# Mutating a helical minibinder against VasD

The target was VasD, a type VI secretion system protein from Rhodocyclales, and the binder was a 63-residue miniprotein. All structures and outcomes here were predicted rather than measured, and may not reflect real binding.

Target sequence: MMRVTQRSLLSAGFCLMLAACGGKALAPPPPPTIVQLAVSADAGVNPDAKGRATPVVVRYYLLGNAGPFEAADFFSLFDGDEKALGATMVSREEVTLRPGDSVSSRLAPMQEAKALGVFVAFRDPNKTQWRAVVPVPANKTTAYKVSVLRDRVTITPAP

Starting design: MFEELIKSKETRKILRKILSDRADEVLERRRHKDRYGNDPETMAELVSTLRQLYLIDQQDAAE

The two are predicted to dock like this:
Amino acid sequence: MMRVTQRSLLSAGFCLMLAACGGKALAPPPPPTIVQLAVSADAGVNPDAKGRATPVVVRYYLLGNAGPFEAADFFSLFDGDEKALGATMVSREEVTLRPGDSVSSRLAPMQEAKALGVFVAFRDPNKTQWRAVVPVPANKTTAYKVSVLRDRVTITPAP
Amino acid sequence: MFEELIKSKETRKILRKILSDRADEVLERRRHKDRYGNDPETMAELVSTLRQLYLIDQQDAAE
């Protein structure tokens, strides 16, 4: 009788010890940071010298810090964004949009991102507003509308 | 050398047409080929073409 009783008690104690020593679940991890983009190019986007709309290159950056993005000049971003942004670039996506195009994108960074920067390679950087930036709330899914207009880009909250 | 070449107003007119037509061609090729991917060859061509057009515009504005 002692052998069976002792084994049952030791087994119960061992399970309790494993539960206590095996590490109870810690607090759940925070929700991921996700950015959903609805990107559209106006039918009159990026006009040439005759006023005809032309396709345009658009980049979306998730940034740990918006400072370098806001300080860079047009060709520093267009030609050398890895150098200009350095460690502040968490991710980059690039598309070419025709006049009237719409695309969707879902950005789920593996590292902390604090800002969304949009760069548009307009034909004439001197006469255009070719960049926009907004903050990205941590641990939330945030939706933005990116509007690439004739000569400027805007980022607004999506419904 | 390009900057010296574009000091001529006549040369700027010729180059502007050539480079503008090239920008249109590159953007059209890139739209079909690169919409959701990376193509460093067409990107480098676009950057070079737009930079040269930008320099021509700066020279025109200086005069």

The binder's third helix lay against two aromatic target residues. Met43, Leu46 and Val47 met target Phe78, while Leu50, Arg51 and Tyr54 met target Phe75. Arg51 also formed a salt bridge with target Asp79.

On the second helix, binder Asp24 paired with target Arg123, and binder Arg31 rested on target Pro55. In the following loop, Arg35 paired with target Asp101 and Tyr36 touched target Val95. Binder Asp24, Arg31 and Asp57 sat near like charges on the target: Asp48, Arg98 and Asp124, respectively.

All mutations were in the binder. Each mutant was compared with the reference, the best design so far, which was initially the starting design.

## 1. Val47→Arg

Introduced into the reference, Val47→Arg produced a loss in predicted binding and was dropped. Valine had sat against target Phe78 and Asp79, and the mutant could not be placed reliably. Although arginine could in principle pair with that aspartate, its long side chain probably fitted poorly.

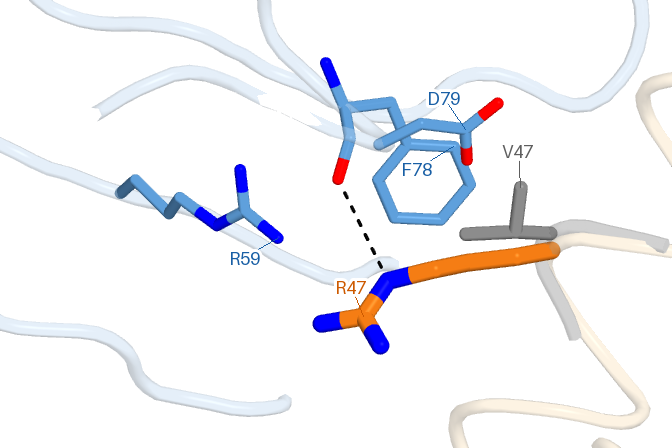
Val47→Arg, with the old side chain gray, the new one orange, and target Arg59, Phe78 and Asp79 blue. Only one of the repeated predictions is pictured each time, with dashes for its possible hydrogen bonds; the text goes by what most predictions agree on, which may be fewer bonds.

## 2. Leu27→Ile

According to the model, Leu27→Ile likely diminished binding greatly, so leucine stayed. This second-helix residue had only grazed target Pro55 and Arg123, yet the mutant had no dependable binding mode. Such light contacts did not explain so large a loss.

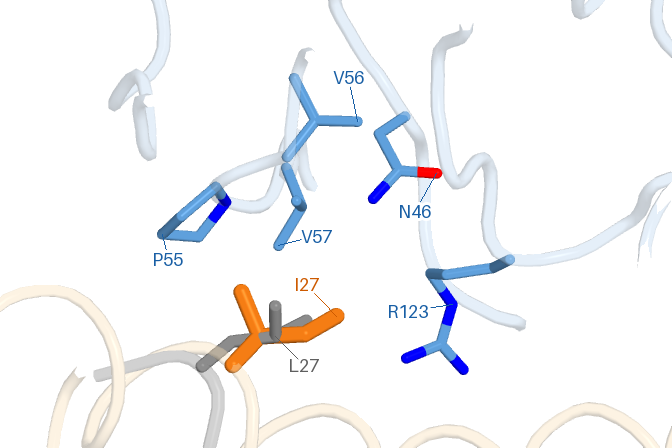
Leu27→Ile beside target Pro55, Val57 and Arg123.

## 3. Leu27→Trp, Arg31→Tyr, His32→Asn, Met43→Leu

Taken as a set, Leu27→Trp, Arg31→Tyr, His32→Asn and Met43→Leu appeared to disfavor modelled binding, and the reference stood. Leu27 and Arg31 had lain by target Pro55, Met43 had covered target Val57 and Phe78, and His32 had lacked a steady partner. The new complex was uncertain, and no single mutation could be blamed.

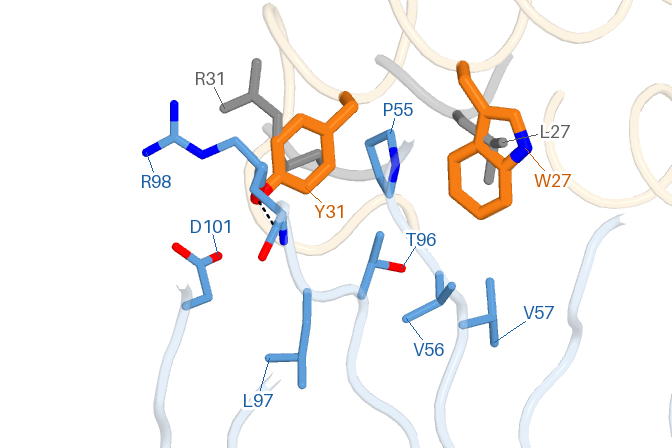
Arg31→Tyr and Leu27→Trp near target Pro55, Val57, Thr96 and Arg98.

## 4. Leu27→Arg

Placed in the reference, Leu27→Arg produced a large loss in predicted binding and was discarded. The model found no convincing arrangement for the mutant. A positive charge near target Arg123 may have hurt, but uncharged isoleucine had also fared badly, suggesting that leucine's shape mattered.

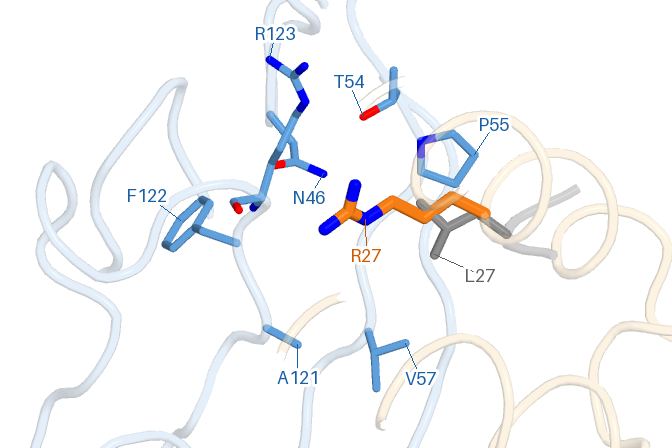
Leu27→Arg among target Asn46, Pro55, Val57 and Arg123.

## 5. Arg51→Met

From what the model said, Arg51→Met likely weakened binding sharply, and arginine was retained. It had both leaned on target Phe75 and paired with target Asp79. The mutant's placement was unresolved, but methionine offers a nonpolar chain without the charge, so losing the salt bridge was a plausible cause.

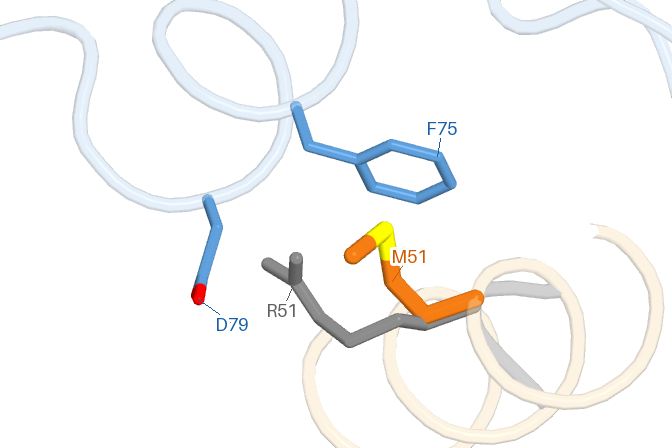
Arg51→Met laid onto the earlier design's pose, with target Phe75 and Asp79.

## 6. Met43→Phe

Taken on its own, Met43→Phe appeared to disfavor predicted binding and was not kept. Flexible methionine had fitted against target Val57 and Phe78, whereas the mutant's contacts could not be assigned. A rigid aromatic ring may have been too bulky for that space.

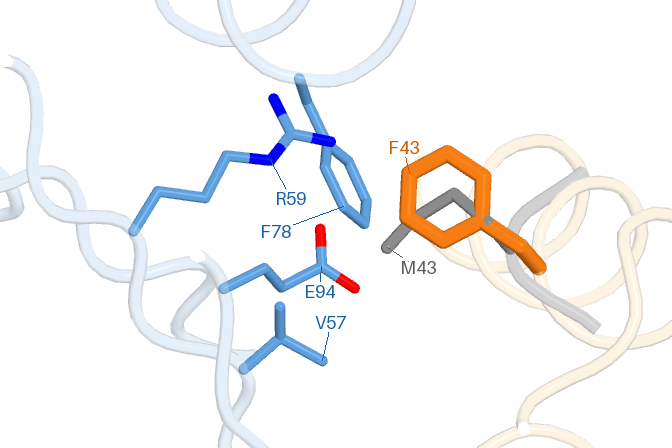
Met43→Phe near target Val57, Arg59, Phe78 and Glu94.

## 7. Leu27→Met, Arg30→Ala, Leu46→Lys, Arg51→Trp

Introduced together, Leu27→Met, Arg30→Ala, Leu46→Lys and Arg51→Trp produced a large loss in computed binding and were rejected. No trustworthy complex emerged. The set removed the salt bridge to target Asp79, put a charge where leucine had met target Phe78, and changed two residues that had only brushed the target. Their separate effects were unknown.

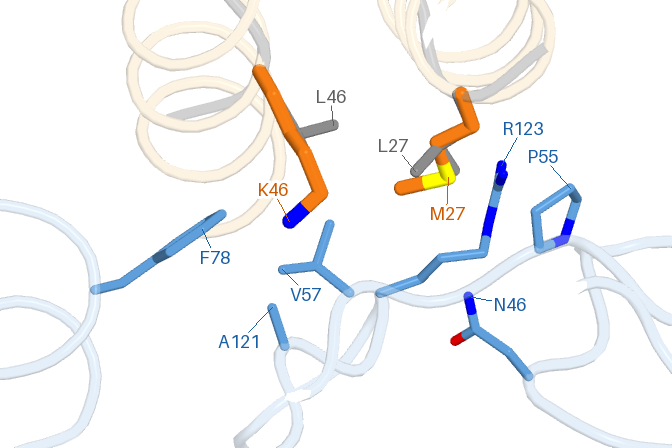
Leu27→Met and Leu46→Lys laid onto the earlier design's pose, with target Pro55, Val57, Phe78 and Arg123.

## 8. Arg35→Leu, Tyr36→Val, Leu46→Ile, Val47→Gln

By the model's account, Arg35→Leu, Tyr36→Val, Leu46→Ile and Val47→Gln likely diminished binding, leaving the reference unchanged. The original loop residues had engaged target Asp101 and Val95, and the helix residues target Phe78. Either region could have suffered, but the mutant's structure was too uncertain to tell.

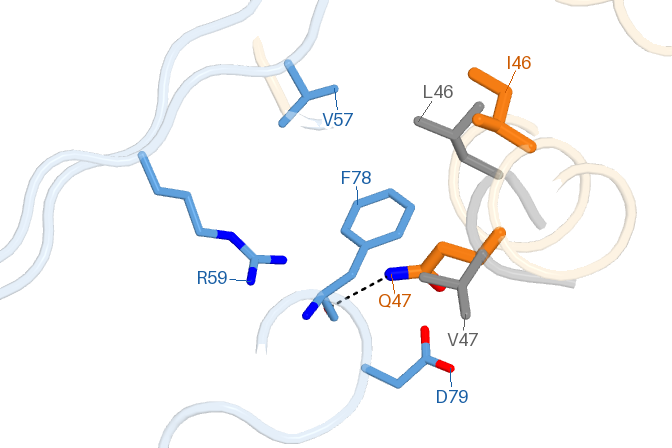
Val47→Gln and Leu46→Ile near target Val57, Arg59, Phe78 and Asp79.

## 9. Leu50→Ile

By itself, Leu50→Ile appeared to favor predicted binding strongly, and this mutant became the reference. Leucine had touched target Phe75 and Arg123. Isoleucine kept both and added target Phe78 and Pro125. The two side chains are equal in size, so branching closer to the backbone probably gave a better match to this largely nonpolar surface.

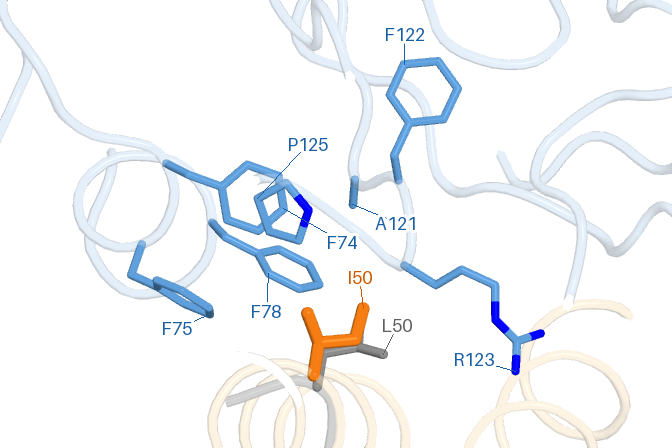
Leu50→Ile among target Phe75, Phe78, Arg123 and Pro125.

## 10. Arg30→Leu

Introduced into the new reference, Arg30→Leu produced a large gain in predicted binding and was carried forward. In that reference, the second-helix arginine had formed a salt bridge with target Glu94 and rested on target Thr96. Leucine only skimmed target Val57 and Thr96, so its own contacts hardly explained the gain.

Elsewhere, hydrogen bonds appeared from the backbone of binder Arg31 to target Arg98 and from binder Asn38 to target Thr96. The charges of those two arginines were no longer close, while binder Ser20 lost its hydrogen bonds to target Arg123. The shorter side chain may have let the helix end and loop settle better.

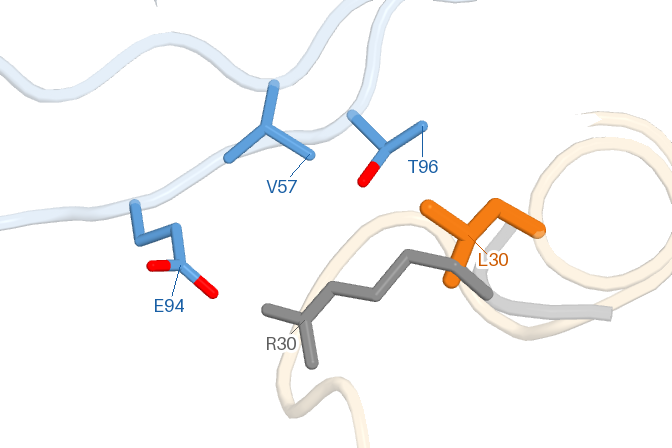
Arg30→Leu beside target Val57, Glu94 and Thr96.

## 11. His32→Asp

The model indicated that His32→Asp likely reduced binding, so it was set aside. Histidine had lightly touched target Arg98, but aspartate found no lasting partner despite its complementary charge. Binder Arg31 lost its backbone hydrogen bond to target Arg98 and again lay near its charge. That shift may have outweighed the return of binder Ser20's hydrogen bonds.

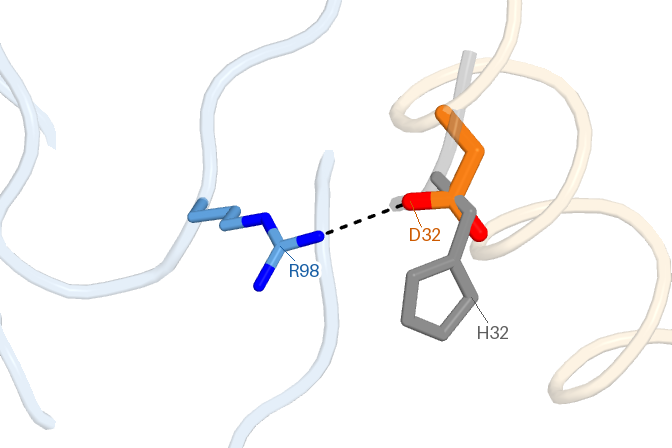
His32→Asp with target Arg98.

## 12. Arg35→Leu

Taken alone, Arg35→Leu appeared to disfavor computed binding, and arginine stayed. It had paired with target Asp101, hydrogen-bonded to the backbone of target Thr96, and lain against target Val95 and Val103. Leucine held none of these contacts, and binder Tyr36 and Asn38 also lost theirs with that strand. Arginine therefore seemed to anchor the whole loop.

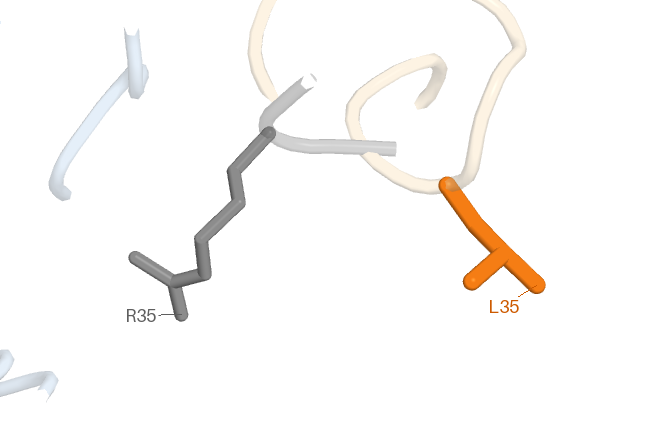
Arg35→Leu, with the old binder laid onto the new pose and no target residue close enough to draw.

## 13. Val47→Asn

Made in the reference, Val47→Asn produced essentially no net change in predicted binding and was not adopted. Asparagine met target Phe78 and Asp79 just as valine had. Given the earlier loss with arginine, compact size seemed to matter more here than nonpolar character.

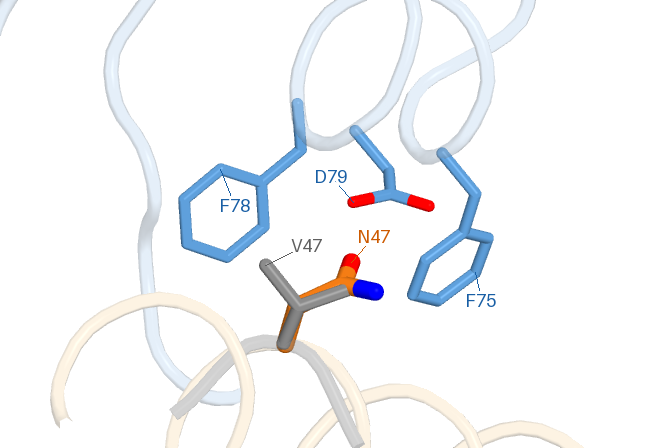
Val47→Asn beside target Phe75, Phe78 and Asp79.

## 14. Asp24→Asn, Arg31→Tyr, His32→Asn, Met43→Leu

From what the model said, Asp24→Asn, Arg31→Tyr, His32→Asn and Met43→Leu likely enhanced binding, and this mutant became the reference. Asn24 gave up a salt bridge with target Arg123 and a repulsion with target Asp48 for hydrogen bonds to both. Tyr31 lay on target Thr96 and Arg98, while binder Glu28 took over Arg31's contact with target Pro55. Asn32 hydrogen-bonded to target Arg98, and Leu43 met target Phe78 where methionine had met target Val57. Binder Arg35 lost its nonpolar contacts.

Neutral side chains may have suited these mixed charges, but no mutation was isolated. Three had also appeared in mutant 3, alongside Leu27→Trp and in an earlier background, so context evidently mattered.

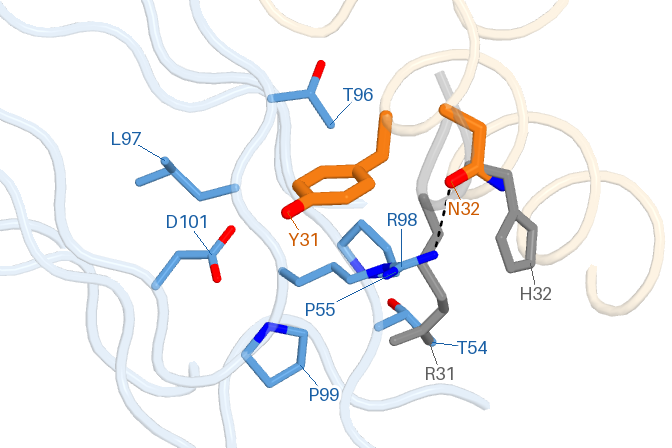
Arg31→Tyr and His32→Asn near target Pro55, Thr96 and Arg98.

## 15. Asp57→Pro

On its own, Asp57→Pro appeared to disfavor modelled binding and was dropped. It removed a negative charge near target Asp124 and left only a faint contact with target Asn126. Proline cannot donate a backbone hydrogen bond, so disturbing the third helix may have cost more than the charge relief was worth.

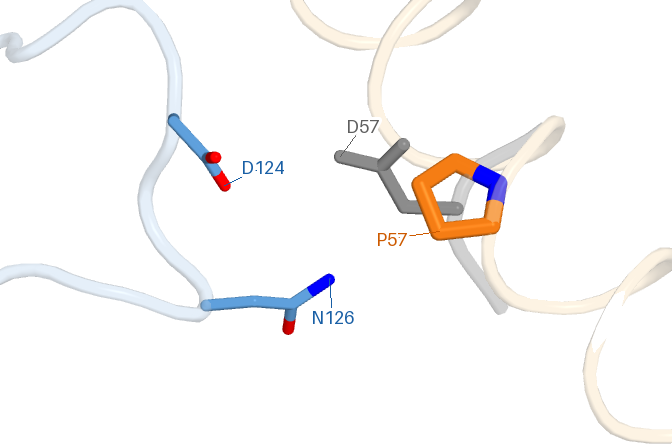
Asp57→Pro near target Asp124 and Asn126.

## 16. Ser20→Asp

Introduced into the reference, Ser20→Asp left predicted binding about the same, so serine remained. This second-helix serine had hydrogen-bonded to target Arg123. Aspartate made a salt bridge there and a hydrogen bond to the backbone of target Ala49, but brought its charge near target Asp48. Attraction and repulsion may have cancelled.

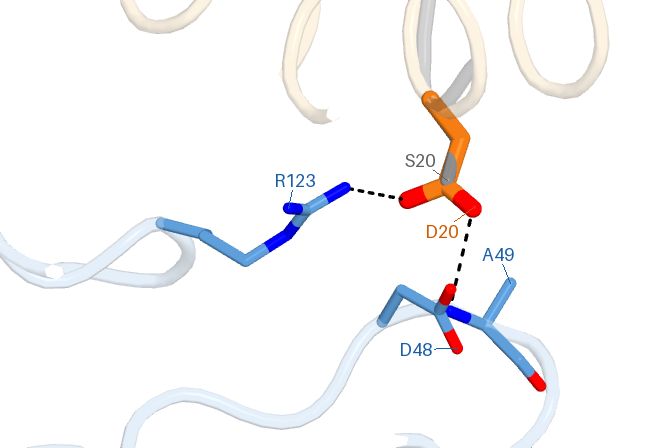
Ser20→Asp beside target Asp48, Ala49 and Arg123.

## The best design and what the predictions favored

Mutant 14 was the best overall, with a confidently modelled interface and far better predicted binding than the start. It carried Asp24→Asn, Arg30→Leu, Arg31→Tyr, His32→Asn, Met43→Leu and Leu50→Ile.

Final design: MFEELIKSKETRKILRKILSDRANEVLERLYNKDRYGNDPETLAELVSTIRQLYLIDQQDAAE

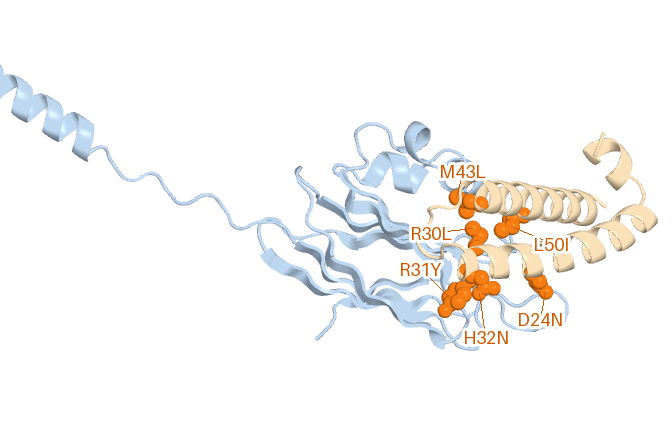
The whole final complex, with the target pale blue, the binder pale orange, and side chains that differ from the start as orange spheres.

The predictions favored close aliphatic packing over target Phe75 and Phe78, with isoleucine at binder position 50, leucines at 43 and 46, and a compact residue at 47. They also favored arginines at 51 and 35, which combined packing or backbone hydrogen bonds with salt bridges to target Asp79 and Asp101, respectively. On the second helix, leucine was preferred at 27 and 30. Neutral Asn24, Tyr31 and Asn32 faced target Asp48, Arg123 and Arg98, though they were supported only as a group with Leu43.

The predictions argued against isoleucine or arginine at binder position 27, aspartate at 32, phenylalanine at 43, arginine at 47, proline at 57, and nonpolar replacements for Arg35 or Arg51. An opposite charge nearby on the target was not enough to justify a charged side chain, whose shape and other neighbors also seemed to count.